Researcher: A tryptophan beside the active-site cysteines marks this site on a thioredoxin from Myxococcota. The target sequence is: MIRKCLSCGAKNRVPPDRLHQGPTCGQCKASLGPLDHPVALAHERGFDEFVRGASLPVLVDFWAPWCGPCRIVGPELEKLAKKHAGKLVVAKLNTEDVPAVARRFQISSIPTMVLFRAGKEAQRLSGAMPANAIEAELGL

The starting antibody Fv is: VH: EVQLVQSGAEVKKPGASVKVSCKASGYDFFSGSIHWVRQAPGQGLEWIGGIALLFNVTIYRRKFQGRVTMTADTSTSTVYMELSSLRSEDTAVYYCARRRSSRFDYWGQGTLVTVSS VL: DVQVTQSPSSLSASVGDRVTITCRSSQSLNDYYFGTGLSWYLHKPGKAPQLLIYEASNRASGVPDRFSGSGSGTDFTLTISSLQPEDFATYYCMQTYYLPITFGQGTKVEIK

Modelled complex:
């Protein structure tokens, strides 16, 4: 994935299998820090590469533009991404943009959050709820 | 190449119904949603509603609720909009458009519906 | 309903002029999922509307670089840096963050 350095603005490629490491900017050597905000997964190949390659658990939020409850859960997932930076990656997938992945995982309602460990589905949770409820239900 | 092709112009009497088709091609039919927008003579654009195809969800603007029905035929990749109890103020050009994310990126050519008084 | 209000309602300009159209929303259009739920369309008589700008500032494919968009929250601008004869049209902003989806009233741009 591409990470922008906050010190110098350079773009850096960080492979998913190094997410647990402390990546540094190739230009200025400043820390890029852990990933602390949700990552957008915009197509099926990118979803597969990211989820299979990630060295951390990945929580994927399946959502759609017409989904009112998705707007409630989104800010809560931003909180989780920040709180669990370096231990968990939060991602989001618009089911209208990537219906093939939604079909493959049999997403029948939204929002649905699916926790992946080592590239495989470990748990899933449907419905909007606060960040602390999501943590409790998924053992985070 | 993405295309949305609509059915031809219609002339209707007050109280009748009209059903306009929108055939989609060149993309995964379940990708995005199809929305309907109209423009009456001398007026701006007005959103009517939309259908999200993956989950078969319809959303209608309140003023059309009860008079509009949107359906899809997945075997022909076609969306239909039916507007009932037609009035003279329903005279307009009706467009279908594909929604992707926050935008309507592809539009049909438009279908003129005339409700004769 | 969230209203989006355009200004001016019409304008006349010469080929080569810089044209600026504004769109103001009654509610913030910042969106966690989409960035900004504001897009701009060009509409000529007898043709379908054409997407110009999405998420306030991104040019759609095939749109000339003389078209640019800016803004966030409630205030948005479409700029045409050097007006061409083919740019006479009515321009609409559209918000998609709130239901119902709403369009601005339109801005008619006439070439002198």
């Amino acid at each position: 994935m591409i990470r922008k350095c906050l010190s110098c603005g350079a773009k850096n490629r960080v492979p998913p299998d190094r997410l647990h490491q402390g990546p540094t900017c190739g230009q200025c050597k400043a820390s890029l820090g852990p990933l602390d905000h949700p990552v957008a997964l915009a197509h099926e190949r990118g979803f597969d590469e990211f989820v299979r390659g990630a060295s951390l658990p990945v929580l994927v939020d399946f959502w759609a533009p017409w989904c009112g409850p998705c707007r409630i859960v989104g800010p809560e997932l931003e909180k989780l991404a920040k709180k669990h930076a370096g231990k968990l990656v939060v991602a989001k997938l618009n089911t209208e943009d990537v219906p093939a992945v939604a079909r493959r995982f049999q997403i029948s309602s939204i929002p649905t959050m699916v926790l992946f460990r080592a590239g495989k589905e470990a748990q899933r949770l449907s419905g909007a709820m606060p960040a602390n409820a999501i943590e409790a239900e998924l053992g985070l | 190449e993405v295309q949305l092709v609509q059915s031809g112009a219609e002339v209707k009497k007050p109280g009748a119904s009209v059903k306009v088709s929108c055939k989609a091609s060149g993309y995964d039919f379940f990708s995005g949603s199809i929305h309907w927008v109209r423009q009456a003579p001398g007026q701006g654009l007005e959103w009517i509603g939309g259908i999200a195809l993956l989950f078969n969800v319809t959303i209608y603007r309140r003023k059309f609720q009860g008079r509009v029905t949107m359906t899809a035929d997945t075997s022909t990749s076609t969306v239909y909009m039916e507007l009932s109890s037609l009035r003279s103020e329903d005279t307009a050009v009706y467009y279908c458009a594909r929604r992707r994310s926050s935008r309507f990126d592809y539009w049909g050519q438009g279908t003129l519906v005339t409700v004769s008084s | 309903d969230v209203q989006v209000t355009q200004s001016p309602s019409s304008l006349s300009a010469s080929v080569g002029d810089r044209v600026t159209i504004t769109c103001r929303s009654s509610q913030s259009l910042n969106d966690y999922y989409f960035g900004t739920g504001l897009s701009w369309y060009l509409h000529k008589p007898g043709k379908a509307p054409q997407l110009l700008i999405y998420e306030a500032s991104n040019r759609a494919s095939g749109v000339p670089d003389r078209f640019s968009g800016s803004g966030s929250g409630t205030d948005f601008t479409l700029t045409i840096s050097s007006l061409q004869p083919e740019d006479f049209a009515t321009y609409y902003c559209m918000q998609t963050y709130y239901l119902p989806i709403t369009f601005g009233q339109g801005t008619k741009v006439e070439i002198k």

Modeller: All structures and binding effects here are computed, with no experimental test. H: and L: mark the heavy and light chains, each numbered sequentially, and target residues have no prefix. Each trial is compared with the best design so far, the reference.

Researcher: The first trial is H:p.Ala52Lys + H:p.Arg99Tyr + L:p.Phe34Val. H:Ala52 rests against Trp66, H:Arg99 against Pro65, and L:Phe34 against Trp63 and Pro65. What happens?

Modeller: Predicted affinity decreases sharply, and no reliable pose emerges. Lysine may crowd Trp66 while valine covers less of Trp63, but the effects cannot be separated.

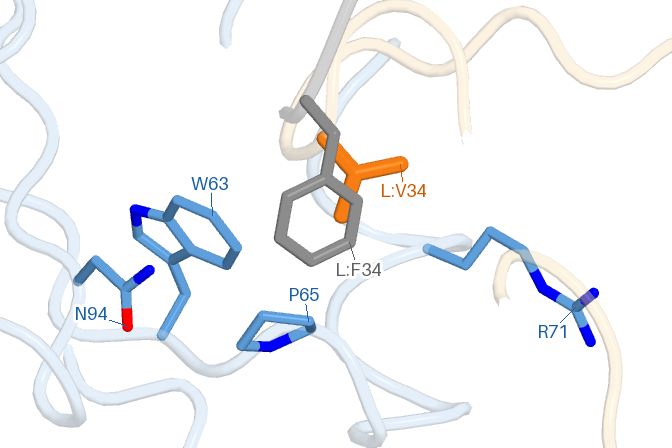
L:p.Phe34Val near Trp63 and Pro65, with the old side chain gray, the new one orange and target residues blue. Here and below, any dashes link polar atoms that lie close in one sampled model; the text follows the consensus of the predictions, so the two can differ.

Researcher: What about H:p.Arg100His + H:p.Ser101Ile + L:p.Tyr33His? H:Arg100 forms a salt bridge with Asp97, which H:Ser101 grazes. L:Tyr33 hydrogen-bonds to Asp61 and the Cys70 backbone, and lies against Trp63, Gly74 and Lys92.

Modeller: Computed binding goes down steeply. H:His100 and H:Ile101 only skim the target, and L:His33 keeps just Trp63. Histidine, shorter and mostly neutral, probably replaces neither the arginine's charge nor the tyrosine's reach.

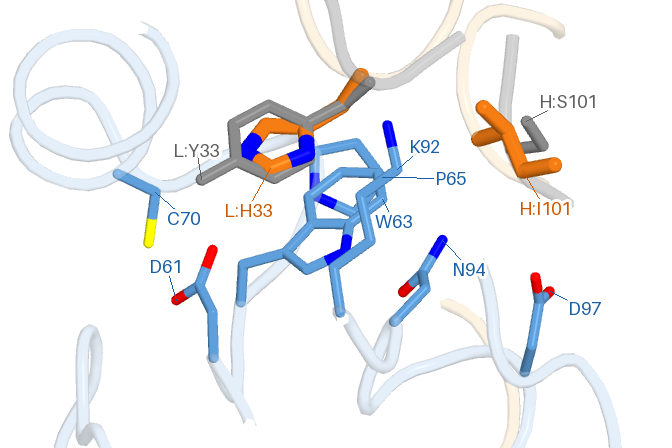
L:p.Tyr33His + H:p.Ser101Ile with Asp61, Trp63, Pro65 and Asp97.

Researcher: Next is H:p.Asp28Gly + H:p.Gly32Arg + L:p.Asp31Arg. H:Asp28 pairs with the target's Arg103, H:Gly32 bonds backbone to backbone with Glu96, and L:Asp31 brushes Arg71.

Modeller: This greatly underperforms in silico, with no dependable placement. Both acidic residues are lost near target arginines, which may spoil the charge match, and H:Arg32 may not fit where glycine does.

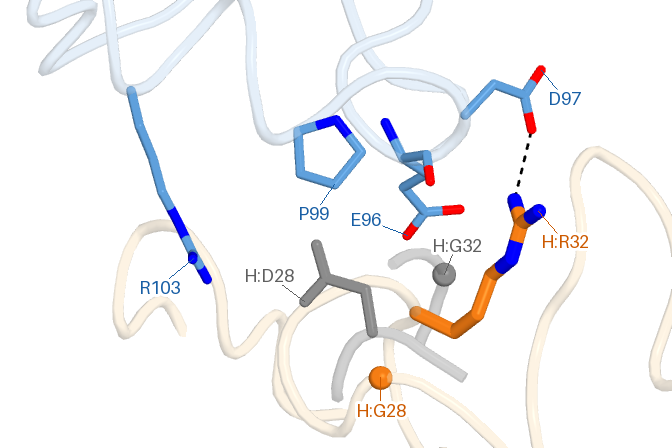
H:p.Gly32Arg + H:p.Asp28Gly near Glu96 and Arg103.

Researcher: And H:p.Ser33His + L:p.Tyr33Phe + L:p.Tyr97Gln? H:Ser33 lightly touches Glu96, L:Tyr33 bonds to Asp61 and Cy­s70, and L:Tyr97 meets Arg71 through packing and a backbone hydrogen bond.

Modeller: The set is computed to be strongly unfavorable, and the pose is too uncertain to show contacts. Phenylalanine lacks the hydroxyl to bond with Asp61, a plausible cause, though either other mutation could contribute.

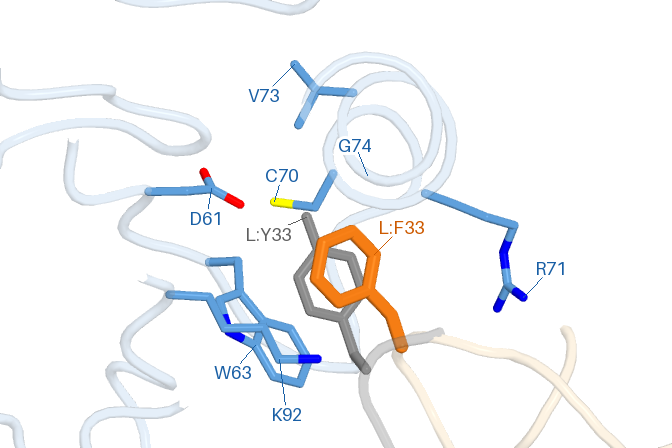
L:p.Tyr33Phe among Asp61, Trp63, Cys70 and Lys92.

Researcher: Consider H:p.Arg99His + H:p.Ser101Thr. H:Arg99 touches Pro65 near the like-charged Arg71, while H:Ser101 skims Pro65, Asn94 and Asp97.

Modeller: Predicted affinity is about unchanged, so the starting design remains the reference. H:His99 hydrogen-bonds to Glu96, and H:Thr101 stays peripheral. The new bond and reduced repulsion may offset the lost Pro65 packing.

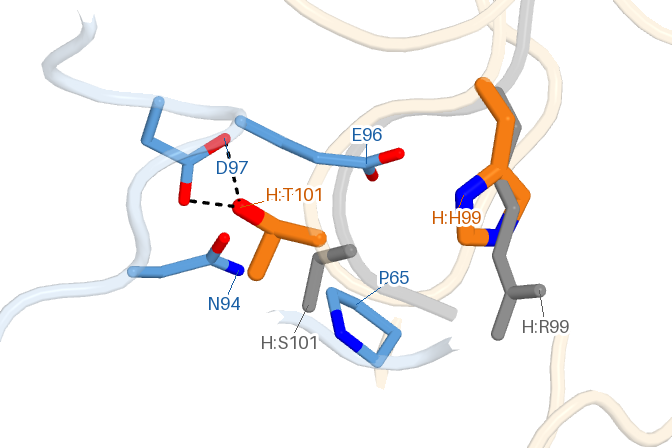
H:p.Ser101Thr + H:p.Arg99His near Pro65, Glu96 and Asp97.

Researcher: How does L:p.Tyr32Ser + L:p.Tyr97Phe fare? L:Tyr32 lies against Pro38 and Glu78, with a backbone bond to Lys92. L:Tyr97 sits against Arg71.

Modeller: The modelled interface improves, and this becomes the reference. L:Ser32 hydrogen-bonds to Glu78, as does the backbone of L:Tyr33. L:Phe97 keeps the backbone bond to Arg71 without the packing. A small polar residue may let the loop settle against Glu78, although neither mutation is tested alone.

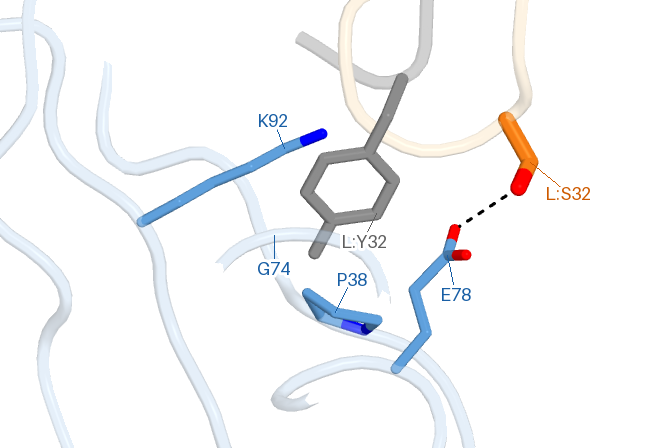
L:p.Tyr32Ser beside Pro38, Glu78 and Lys92.

Researcher: Then comes H:p.Ser101Asn + L:p.Tyr98Asn. H:Ser101 sits at the margin by Pro65 and Asp97, and L:Tyr98 has no consistent partner.

Modeller: Computed binding stays roughly level, and neither mutation is kept. Both asparagines engage the target little or not at all, which probably explains it, though H:Arg99 loses its Pro65 contact.

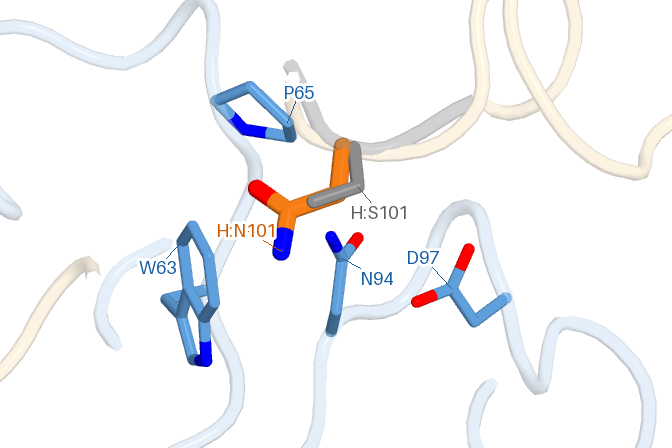
H:p.Ser101Asn near Trp63, Pro65, Asn94 and Asp97.

Researcher: What of H:p.Ser33Tyr + H:p.Arg100Phe + H:p.Ser101Lys? In this reference H:Ser33 hydrogen-bonds to Glu96, H:Arg100 pairs with Asp97, and H:Ser101 brushes that same aspartate.

Modeller: The modelled interface deteriorates markedly. H:Tyr33 leans on Glu96 and H:Lys101 on Asp97, but H:Phe100 cannot form the salt bridge, and H:Ser31 and H:Gly32 lose their bonds to the Glu96 backbone. Bulk seems a poor substitute for polar bonds on this acidic patch.

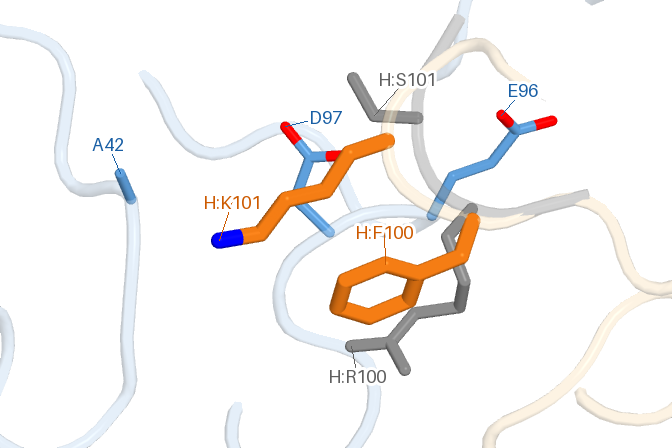
H:p.Ser101Lys + H:p.Arg100Phe near Glu96 and Asp97, with the old binder laid onto the new pose.

Researcher: Take H:p.Phe30Tyr + H:p.Phe55Tyr + L:p.Ser32Arg. H:Phe30 grazes Pro99 and Arg103, H:Phe55 nestles among Trp66, Thr95, Ile107, Ser108 and Ile110, and L:Ser32 bonds to Glu78.

Modeller: Predicted affinity decreases greatly. Yet H:Tyr30 rests on Pro99, H:Tyr55 hydrogen-bonds to Thr95, and L:Arg32 makes a salt bridge with Glu78, so the contacts explain this poorly. H:Tyr55 does lose Ile107 and Ser108, perhaps because a hydroxyl sits awkwardly in that largely nonpolar pocket.

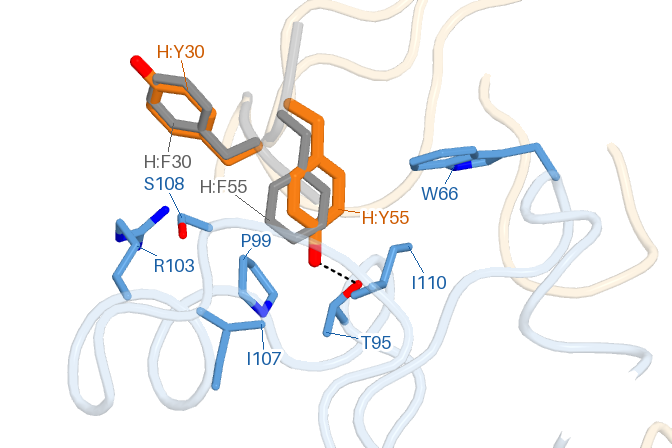
H:p.Phe55Tyr + H:p.Phe30Tyr with Trp66, Thr95, Pro99 and Ile107.

Researcher: And H:p.Gly32Lys + H:p.Leu54Ala? H:Gly32 has its backbone bond with Glu96, and H:Leu54 covers Thr95 and Pro99.

Modeller: The pair is computed to be highly unfavorable and yields no trustworthy pose. As with arginine, a long side chain replacing H:Gly32 may block the close backbone approach. Trimming the leucine could also cost packing.

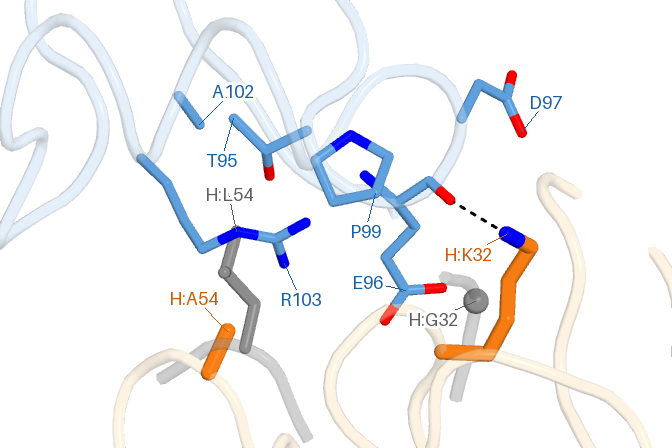
H:p.Gly32Lys + H:p.Leu54Ala near Thr95, Glu96 and Pro99.

Researcher: What follows from H:p.Asp28Gln + L:p.Tyr33Lys? H:Asp28 pairs with Arg103. L:Tyr33 bonds to Asp61 and now lies among Pro38, Gly74, Leu77, Glu78 and Lys92.

Modeller: Computed binding goes down a long way, leaving the placement unresolved. Lysine removes the ring and could bring positive charge near Lys92, while glutamine gives up a salt bridge. Either may matter.

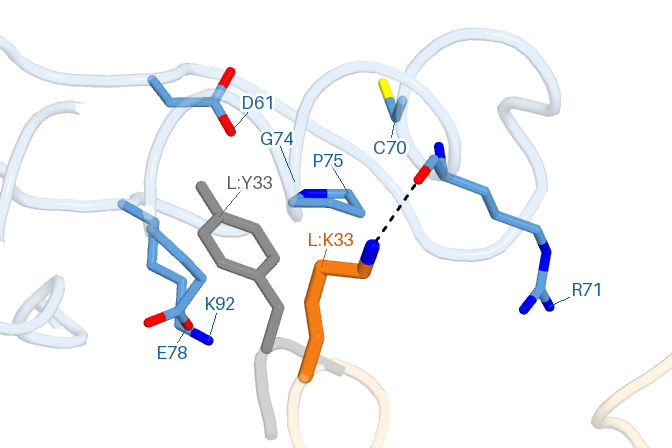
L:p.Tyr33Lys among Asp61, Gly74, Glu78 and Lys92.

Researcher: Now H:p.Ser31Val + L:p.Phe34His + L:p.Leu99Met. H:Ser31 touches Pro99 and bonds to the Glu96 backbone, L:Phe34 meets Trp63 and Arg71, and L:Leu99 hardly reaches Trp66.

Modeller: This outperforms the reference in silico and replaces it. H:Val31 gives up the bond but stays on Pro99, joined by H:Phe30. L:His34 keeps the ring's packing and adds a hydrogen bond to the Cys70 backbone. L:Met99 settles against Trp66, and L:Phe97 against Arg71. Fuller packing and a ring able to hydrogen-bond may share the credit.

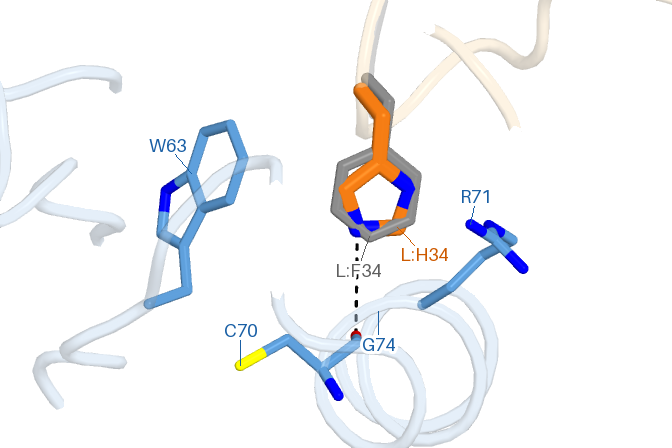
L:p.Phe34His beside Trp63, Cys70 and Arg71.

Researcher: How about H:p.Ser102Asp + H:p.Arg103Glu + L:p.Thr96Ala? None of the old residues contacts the target consistently.

Modeller: Predicted affinity increases, and all three enter the reference. H:Asp102 forms a salt bridge with Arg71, L:Ala96 grazes that arginine, and H:Glu103 has no stable partner. A more negative loop probably suits Arg71, especially with H:Arg99 nearby, but the bridge's contribution is not isolated.

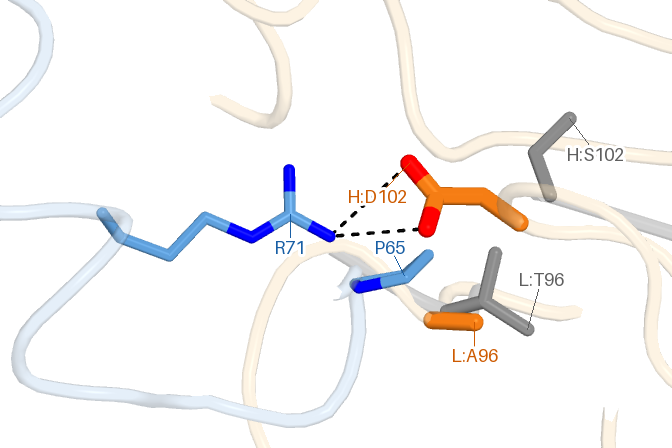
H:p.Ser102Asp + L:p.Thr96Ala near Pro65 and Arg71.

Researcher: And H:p.Ala52Ser + H:p.Ser101Asn + L:p.Ala96Ser? H:Ala52 rests on Trp66, while H:Ser101 and L:Ala96 skim Pro65 and Arg71 respectively.

Modeller: It underperforms in silico and is not kept. H:Ser52 still meets Trp66 and the other two remain marginal, while H:Ser33 regains a Glu96 bond lost in the previous trial and H:Asp102 reaches Pro65. The contacts give no clear cause, though a polar group against Trp66 may be costly.

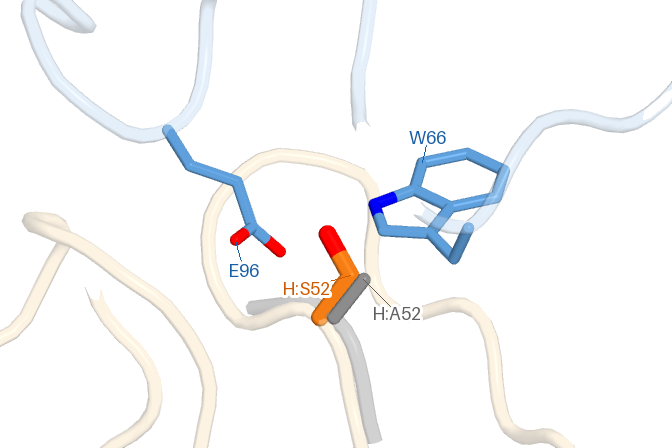
H:p.Ala52Ser beside Trp66 and Glu96.

Researcher: Which design is best overall?

Modeller: The one combining H:p.Ser31Val + H:p.Ser102Asp + H:p.Arg103Glu + L:p.Tyr32Ser + L:p.Phe34His + L:p.Thr96Ala + L:p.Tyr97Phe + L:p.Leu99Met. It far outperforms the start in silico, with a confidently modelled interface. Its sequence is: VH: EVQLVQSGAEVKKPGASVKVSCKASGYDFFVGSIHWVRQAPGQGLEWIGGIALLFNVTIYRRKFQGRVTMTADTSTSTVYMELSSLRSEDTAVYYCARRRSDEFDYWGQGTLVTVSS VL: DVQVTQSPSSLSASVGDRVTITCRSSQSLNDSYHGTGLSWYLHKPGKAPQLLIYEASNRASGVPDRFSGSGSGTDFTLTISSLQPEDFATYYCMQAFYMPITFGQGTKVEIK

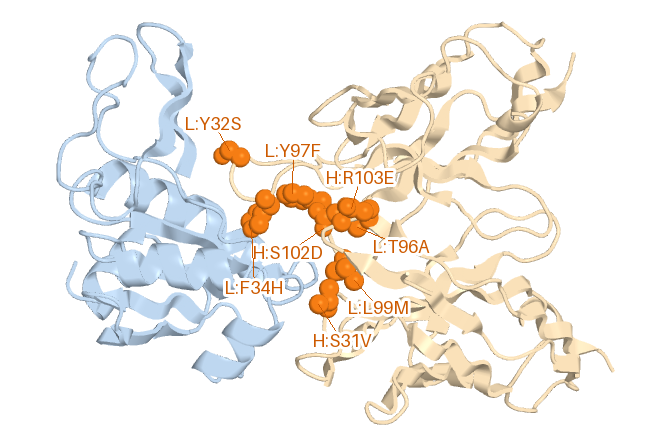
The whole final complex, with the target pale blue, the binder pale orange and side chains that differ from the start as orange spheres.

Researcher: What does this target want from a binder?

Modeller: The predictions favor nonpolar cover for Trp66 from H:Ala52, H:Phe55, H:Val57, H:Ile59 and L:Met99, and for Pro99 from H:Phe30, H:Val31 and H:Leu54. They favor the ring and hydroxyl of L:Tyr33 near Asp61, flanked by small, polar L:Ser32 for Glu78 and L:His34 for Trp63 and the Cys70 backbone. Charges are matched by H:Arg100 at Asp97 and H:Asp102 at Arg71, while H:Gly32 meets the Glu96 backbone.

Because the mutations come in groups, each preference is an inference. The predictions argue against replacing L:Tyr33 or H:Arg100, putting a long side chain in place of H:Gly32 or a ring in place of H:Ser33, and making H:Ala52 or H:Phe55 more polar.